Student: The target is a tetrapyrrole methylase domain-containing protein from a Xanthomonadales bacterium: MTSEAAQASEVLYLGGDGSVPDGLYARLLEASSALIVLDVVDCKPVIDHLRMLARRQGQSIYSWSSQHGLASLREAGIAVPGSQRPADALRYVLQSNHFGIYLFPEVTANIYGQFGPQLRQVARALPGVDRKVVLMGSQIRLPAGLDALCSHLTLATRTAPRLRLRDGRWVI

The starting nanobody is: EVQLVESGGGLVQAGGSLGLSCSASGLEYPLFSMGWYRQAPGKQREFVARIKRLGNTYYADTVKGRFTISRDNAKNTVYLQMNSLKPEDTAVYYCSSRTYNGQEYWGQGTLVTVSS

Predicted starting complex, target first:
């Protein structure tokens, strides 16, 4: 468990229509760390994509907010009781035997102070379970000791430097 | 229907070795992870080892260095090589698997007895 978990950074690409790639869920599960940083400009399309998967295929996925706590993406109107505070949400994840991917959208540096100790516990692995905690948003900054323990994924648009047609001919 | 079948259990002297295997059949979705748990009489079931499809492995502290988990993805089979066995390793060993959509399956268990 010592050296390999925090070294990989992986980029996945949105489709040409902005669609979230079908493989995202599998990459979240395959991440080496239980704590994932997902760098993405707009969390809503990702959450909508994962909700659609959860409702069609039964995946256990939750999204956290201060208003609703850990809300199920599989079952509308279902949330983990008492999880509105981030520390309580992560305590549930750490103590529960319930499999799931737990999304924390729009994480900022200010939020680390609210559940930093619990994030460190998640990042140190949850042996015997496949649970994942996903911090998602843009420009997520974590302390270096915690950042090195995370798996890092980026969900990006394709780069613009491809040759492009104008008036039917290739130009730069 | 999904079935997990364990094999390889038995009686072995302390300090000896034993290999377990578990094969999955009837799957609707690909397996993401496979692993082993054990339960000694009168005790709670405890985690032993788990392996993900891409080869990442996880072990309980009590078995690190003595047990090795591996898998054959083409056969949907997980293996547990148990070396330097101790009487404390005596338990029913259960195979566990989880598909990519999160469904979890368990085998019926295989008994391992380590005698002094």
């Amino acid at each position: 468990m010592t050296s390999e978990a925090a070294q990989a950074s992986e980029v996945l690409y949105l489709g040409g229509d902005g669609s979230v790639p079908d493989g995202l869920y599998a990459r979240l599960l395959e991440a080496s760390s239980a704590l994932i940083v997902l760098d993405v400009v707009d969390c809503k399309p990702v959450i909508d994509h994962l909700r659609m998967l959860a409702r069609r295929q039964g995946q256990s996925i939750y999204s956290w907010s201060s208003q609703h706590g850990l809300a199920s993406l599989r079952e509308a109107g279902i949330a983990v009781p008492g999880s509105q505070r981030p520390a309580d949400a992560l305590r549930y994840v750490l103590q529960s035997n319930h499999f799931g991917i737990y999304l924390f959208p729009e994480v900022t540096a200010n939020i680390y102070g609210q559940f930093g100790p619990q994030l460190r516990q998640v990042a140190r692995a949850l042996p015997g379970v496949d649970r994942k905690v996903v911090l998602m948003g843009s420009q997520i900054r974590l302390p270096a000791g915690l950042d090195a323990l995370c798996s890092h994924l980026t969900l990006a648009t394709r780069t613009a430097p491809r040759l492009r047609l104008r008036d039917g001919r290739w130009v730069i | 229907e999904v079935q997990l079948v364990e094999s390889g259990g038995g009686l072995v002297q302390a300090g000896g070795s034993l290999g377990l295997s578990c094969s999955a059949s009837g799957l609707e979705y690909p397996l993401f992870s496979m692993g082993w748990y054990r339960q000694a009489p009168g005790k709670q079931r405890e985690f032993v080892a788990r392996i993900k499809r891409l080869g990442n492995t996880y072990y309980a502290d009590t078995v690190k260095g003595r047990f090795t988990i591996s898998r054959d993805n083409a056969k949907n089979t997980v293996y547990l090589q148990m070396n330097s066995l101790k009487p404390e390793d005596t338990a029913v060993y259960y195979c566990s698997s989880r598909t990519y959509n999160g469904q979890e399956y368990w085998g019926q268990g295989t008994l391992v007895t380590v005698s002094s």

How does it sit?

Tutor: Every structure and outcome here is predicted; nothing is measured. Numbering is sequential along each chain, not by an antibody scheme.

The binder's Ser33, Arg50 and Arg98 gather around target Asp130, while framework Tyr37 and Phe47 meet the loop at target Pro127 and Gly128. Binder Phe32, Lys52, Leu54 and Tyr100 face the target helix carrying Tyr25, Ala26, Leu29 and Glu30.

Student: What does replacing binder Leu54 with Gln do in the first trial?

Tutor: It is predicted to tighten the interaction, so this becomes the reference. Both side chains in CDR2 rest against target Glu30, and an amide may suit that charged neighbour better. The gain comes despite binder Lys52 losing its hydrogen bond to target Leu29's backbone.

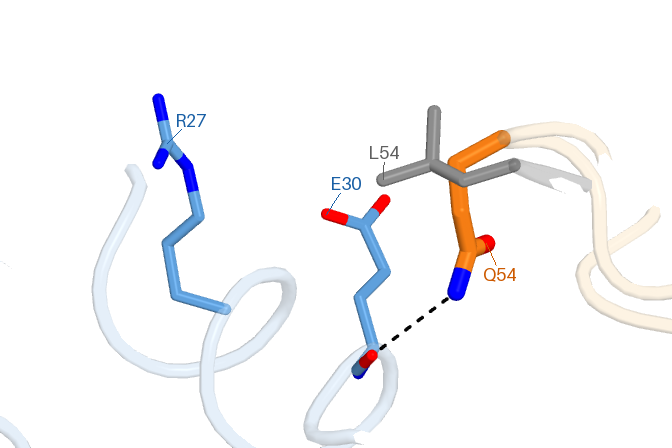
Leu54 to Gln near target Arg27 and Glu30, with the old side chain gray, the new one orange and target residues blue. The close-ups each come from a single predicted structure, whose polar contacts are dashed; the text counts only contacts that most of the models share.

Student: Is Arg50 to Gly with Tyr100 to Leu worth synthesizing for tighter binding?

Tutor: No, predicted binding is far worse, with no reliable placement. In the reference, Arg50 in CDR2 forms a salt bridge with target Asp130. Tyr100 in CDR3 lies against target Ala26 and Leu29 and hydrogen-bonds to Glu30. Neither replacement offers that polar chemistry, and either could be responsible.

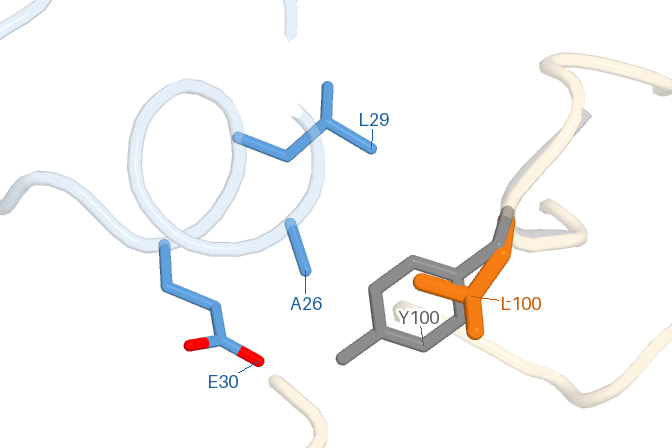
Tyr100 to Leu, overlaid on the earlier pose, near target Ala26, Leu29 and Glu30.

Student: Is complex formation favoured by Phe32 to His with Gly102 to Ser?

Tutor: It is strongly disfavoured in the prediction, and no convincing complex emerges. Phe32 in CDR1 nestles against target Leu29, Glu30 and Asp130, where histidine may be too polar. Gly102 in CDR3 only grazes target Tyr25 and Phe99, but could matter for loop shape.

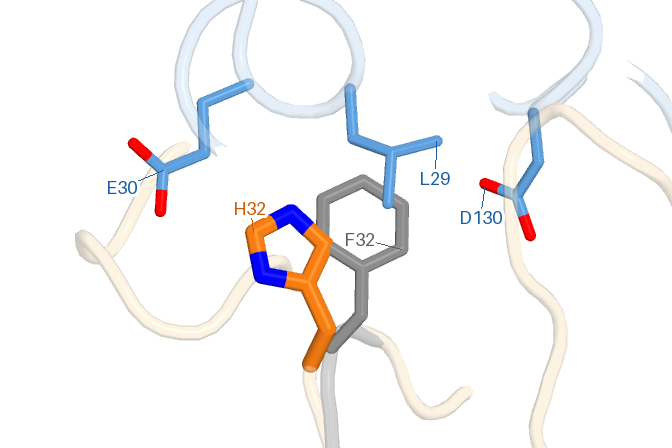
Phe32 to His, overlaid on the earlier pose, near target Leu29, Glu30 and Asp130.

Student: Could Arg98 to Ala with Tyr100 to Lys boost affinity?

Tutor: No, predicted affinity falls sharply and the binder's position becomes uncertain. Arg98 in CDR3 leans on target Phe99 and pairs with Asp130. Alanine gives up that reach and charge, while lysine removes Tyr100's ring from the helix. Their effects cannot be separated.

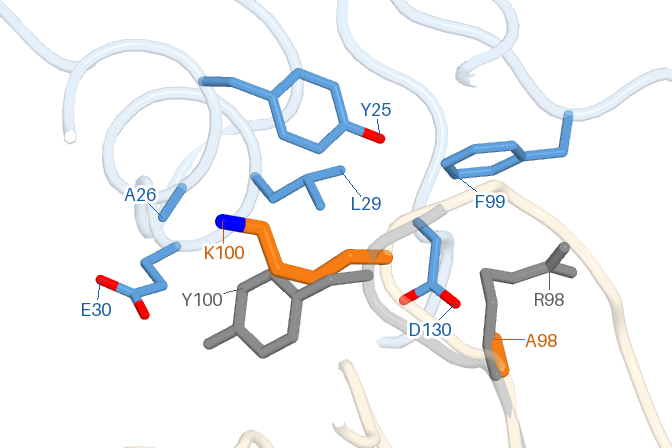
Arg98 to Ala and Tyr100 to Lys, overlaid on the earlier pose, near target Tyr25, Glu30, Phe99 and Asp130.

Student: Would Asn56 to Thr with Tyr58 to Asn bind better or worse than the reference?

Tutor: Better, by prediction, and both CDR2 replacements carry forward. Asn56 has no stable contact, whereas threonine rests on target Ser32. Tyr58 lies against target Pro127, while asparagine only brushes Pro127 and Ser32. Binder Lys52 also gains contact with target Glu30, and binder Asn101 eases off target Gln59. The pair may let CDR2 settle closer.

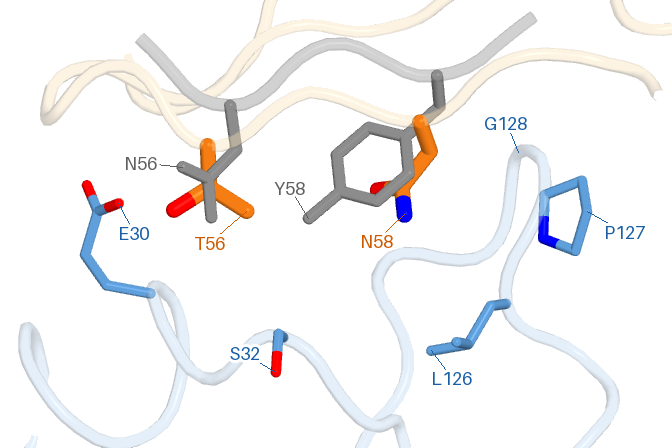
Asn56 to Thr and Tyr58 to Asn near target Glu30, Ser32 and Pro127.

Student: Does Phe32 to Leu with Gly102 to Tyr strengthen or weaken the grip?

Tutor: It greatly weakens the predicted grip, leaving no dependable pose. Leucine stays hydrophobic but lacks the flat ring that meets target Leu29, Glu30 and Asp130. Tyrosine adds bulk where glycine just skims target Phe99. Poorer packing and crowding are both plausible.

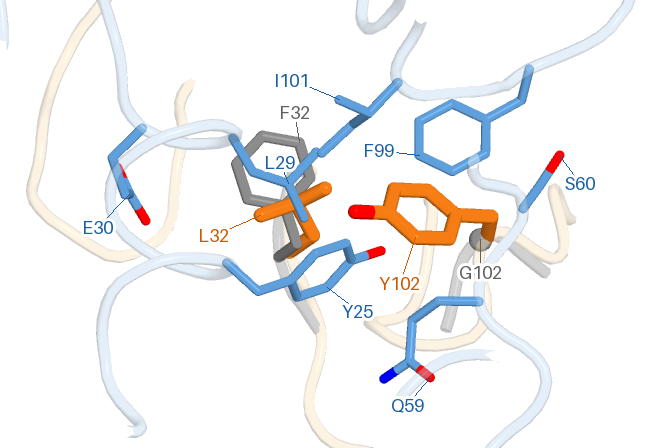
Phe32 to Leu and Gly102 to Tyr, overlaid on the earlier pose, near target Tyr25, Leu29, Glu30 and Phe99.

Student: What does Tyr100 to Phe do to the interaction?

Tutor: It is predicted to loosen it greatly, with no trustworthy placement. Here Tyr100 hydrogen-bonds to target Tyr25 through its backbone, touches Ala26 and hydrogen-bonds to Glu30. Only the hydroxyl is removed, suggesting it matters in this reference, though the contacts hardly explain so large a fall.

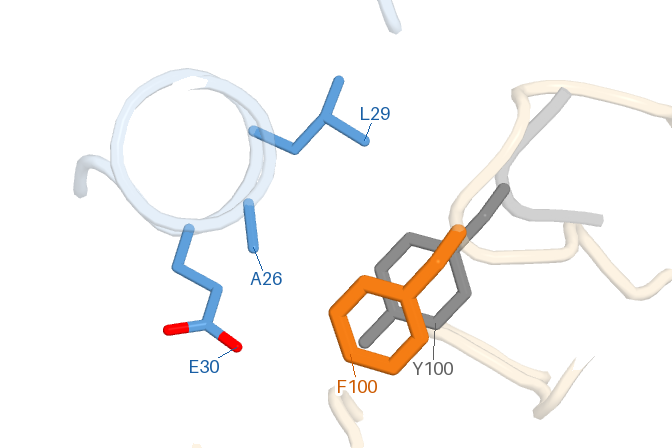
Tyr100 to Phe near target Ala26, Leu29 and Glu30.

Student: Is Phe32 to Tyr with Arg98 to Phe worth making?

Tutor: No, it is expected to bind far worse, and its pose is unresolved. Tyrosine adds a hydroxyl close to target Glu30 and Asp130. Phenylalanine at 98 might still lean on target Phe99, but cannot keep the salt bridge to Asp130. Either change could be costly.

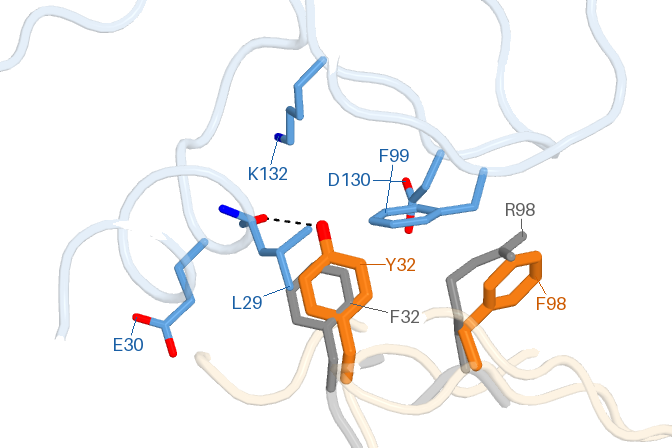
Phe32 to Tyr and Arg98 to Phe near target Leu29, Glu30, Phe99 and Asp130.

Student: Do Arg53 to Lys and Gly55 to His favour complex formation?

Tutor: They favour it in the prediction, giving a new reference. Both are in CDR2. Lysine keeps arginine's charge and its light touch on target Glu30. Histidine also brushes Glu30, where glycine has no lasting contact. These small differences do not clearly explain the gain.

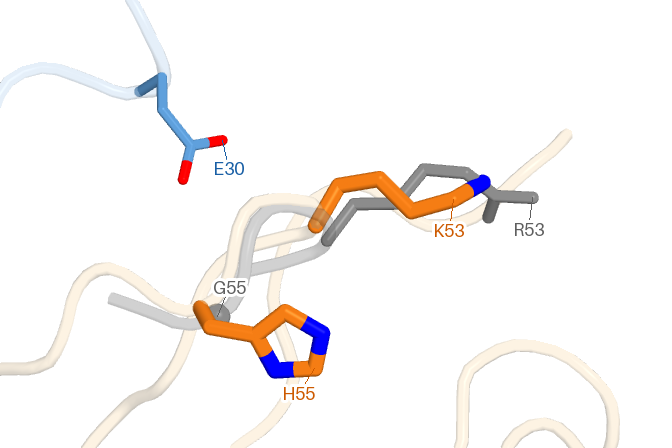
Arg53 to Lys and Gly55 to His near target Glu30.

Student: Could Tyr59 to Met with Tyr100 to Phe raise affinity?

Tutor: No, computed affinity drops steeply, without a credible pose. Binder Tyr59 in CDR2 has no consistent target contact. Tyr100 now bonds to target Tyr25 through its backbone and covers Ala26 and Leu29, with no bond to Glu30. Losing that bond therefore cannot explain this result.

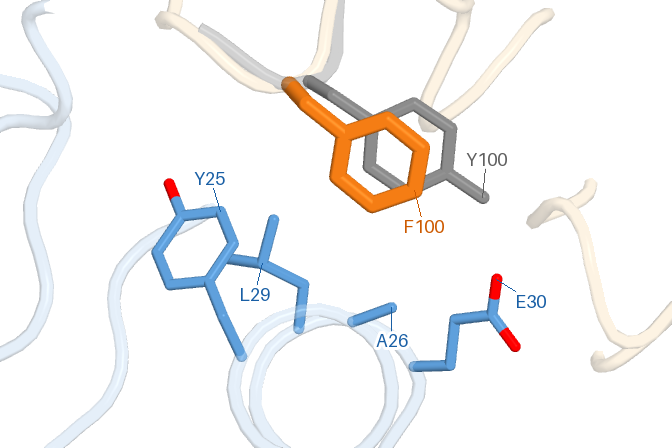
Tyr100 to Phe near target Tyr25, Ala26, Leu29 and Glu30.

Student: How would Tyr100 to Phe with Asn101 to Thr compare with the reference?

Tutor: Far worse, by prediction, with the placement again in doubt. Asn101 in CDR3 only skims target Gln57, Gly58 and Gln59. Phenylalanine at 100 recurs from earlier losses, making it the suspect, although this pair cannot establish that.

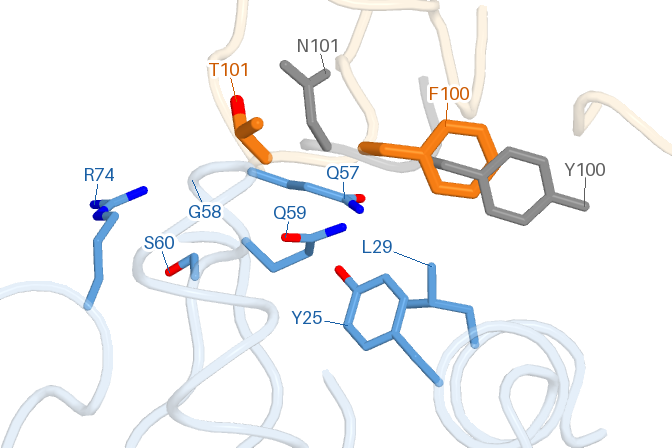
Tyr100 to Phe and Asn101 to Thr near target Tyr25, Leu29, Gln57, Gly58 and Gln59.

Student: What happens to the grip with Arg98 to Lys and Gly102 to Lys?

Tutor: The modelled grip is much weaker, and no clear pose forms. Lysine keeps the charge at 98 but lacks arginine's flat guanidinium group, which may suit target Asp130 and Phe99 better. A long side chain at 102 could equally disturb the loop beside target Phe99.

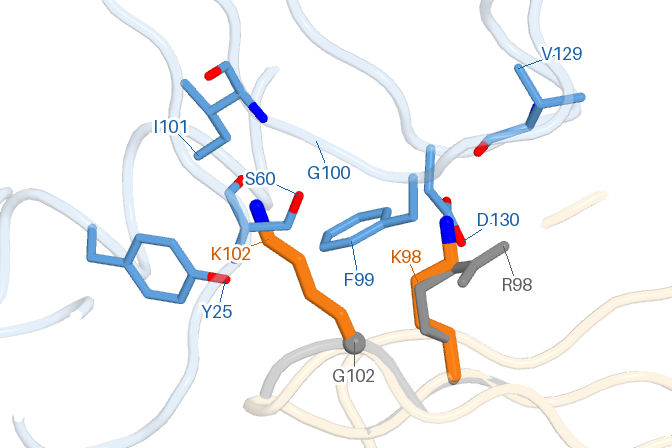
Arg98 to Lys and Gly102 to Lys, overlaid on the earlier pose, near target Tyr25, Phe99 and Asp130.

Student: What do Arg50 to Ser and His55 to Asn do to the interaction?

Tutor: They are predicted to loosen it severely, leaving the arrangement uncertain. Arg50 lies against target Gly128 and pairs with Asp130, whereas His55 merely grazes target Glu30. Short, neutral serine cannot make the salt bridge, so it seems the likelier cause.

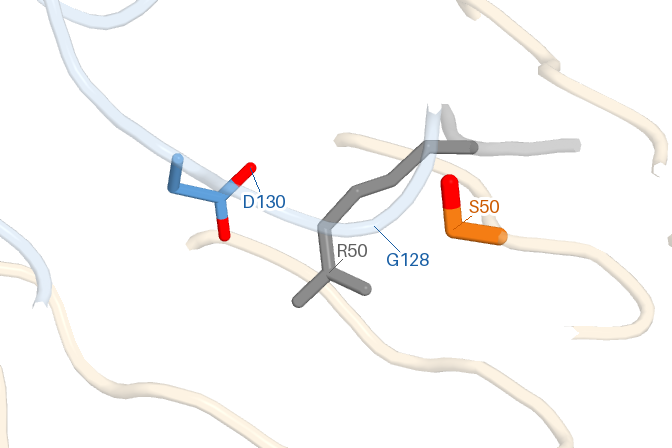
Arg50 to Ser near target Gly128 and Asp130.

Student: Is Tyr29 to Glu with Asn101 to Thr worth synthesizing?

Tutor: Likely yes; predicted binding improves, and this becomes the reference. Binder position 29 in CDR1 has no steady contact before or after. Threonine still brushes target Gln57 and Gly58, but trades Gln59 for Phe99. The contacts leave the gain unexplained.

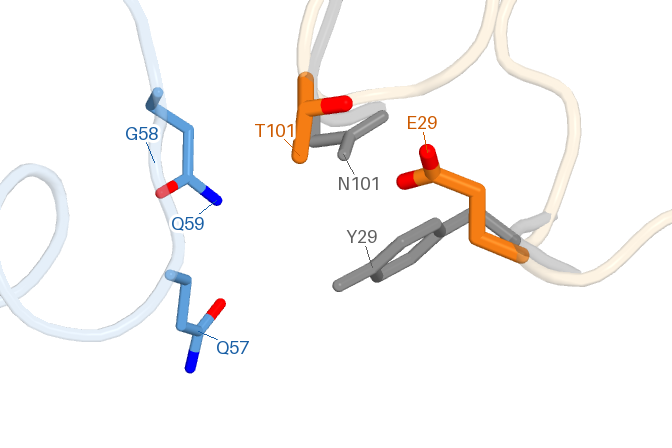
Tyr29 to Glu and Asn101 to Thr near target Gln57, Gly58 and Gln59.

Student: Does Tyr100 to Phe favour or disfavour complex formation in this reference?

Tutor: Neither; the prediction is about level, so tyrosine stays. Both residues bond to target Tyr25 through their backbone and rest on Ala26. Binder Lys53 gains a backbone hydrogen bond to target Glu30. The hydroxyl's importance apparently depends on the surrounding sequence.

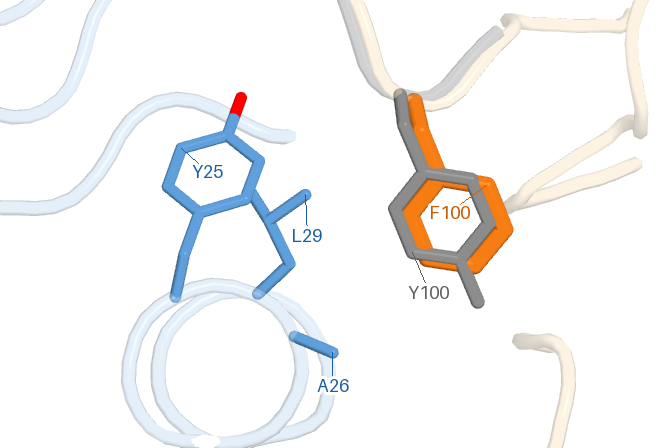
Tyr100 to Phe near target Tyr25, Ala26 and Leu29.

Student: Which design comes out best overall?

Tutor: The one carrying Glu29, Lys53, Gln54, His55, Thr56, Asn58 and Thr101. It has a confident modelled interface and is predicted to bind far better than the start.

Its sequence is: EVQLVESGGGLVQAGGSLGLSCSASGLEEPLFSMGWYRQAPGKQREFVARIKKQHTTNYADTVKGRFTISRDNAKNTVYLQMNSLKPEDTAVYYCSSRTYTGQEYWGQGTLVTVSS

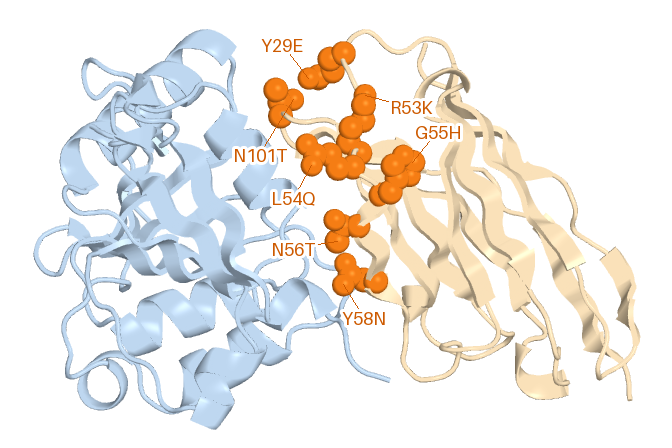
The final complex, with the target pale blue, the binder pale orange and side chains that differ from the start as orange spheres.

Student: What does this target want from a binder?

Tutor: The predictions favour arginines at binder 50 and 98 around target Asp130, supported by Ser33, and Phe32 against target Leu29 and Glu30. Framework Tyr37 and Phe47 hold the loop at target Gly128, though neither is varied.

They also favour a polar CDR2. In the best design, Gln54, His55 and Thr56 hydrogen-bond to target Glu30 through their backbones, and Thr56 adds side-chain bonds. Lys52 bonds to the backbone of target Leu29 and Ala31, and Asn58 to that of Ser32.

At binder 100, they favour an aromatic ring on target Ala26, with tyrosine safer than phenylalanine. They argue against replacing Phe32, Arg50, Arg98 or Gly102, although each of those warnings rests on paired replacements.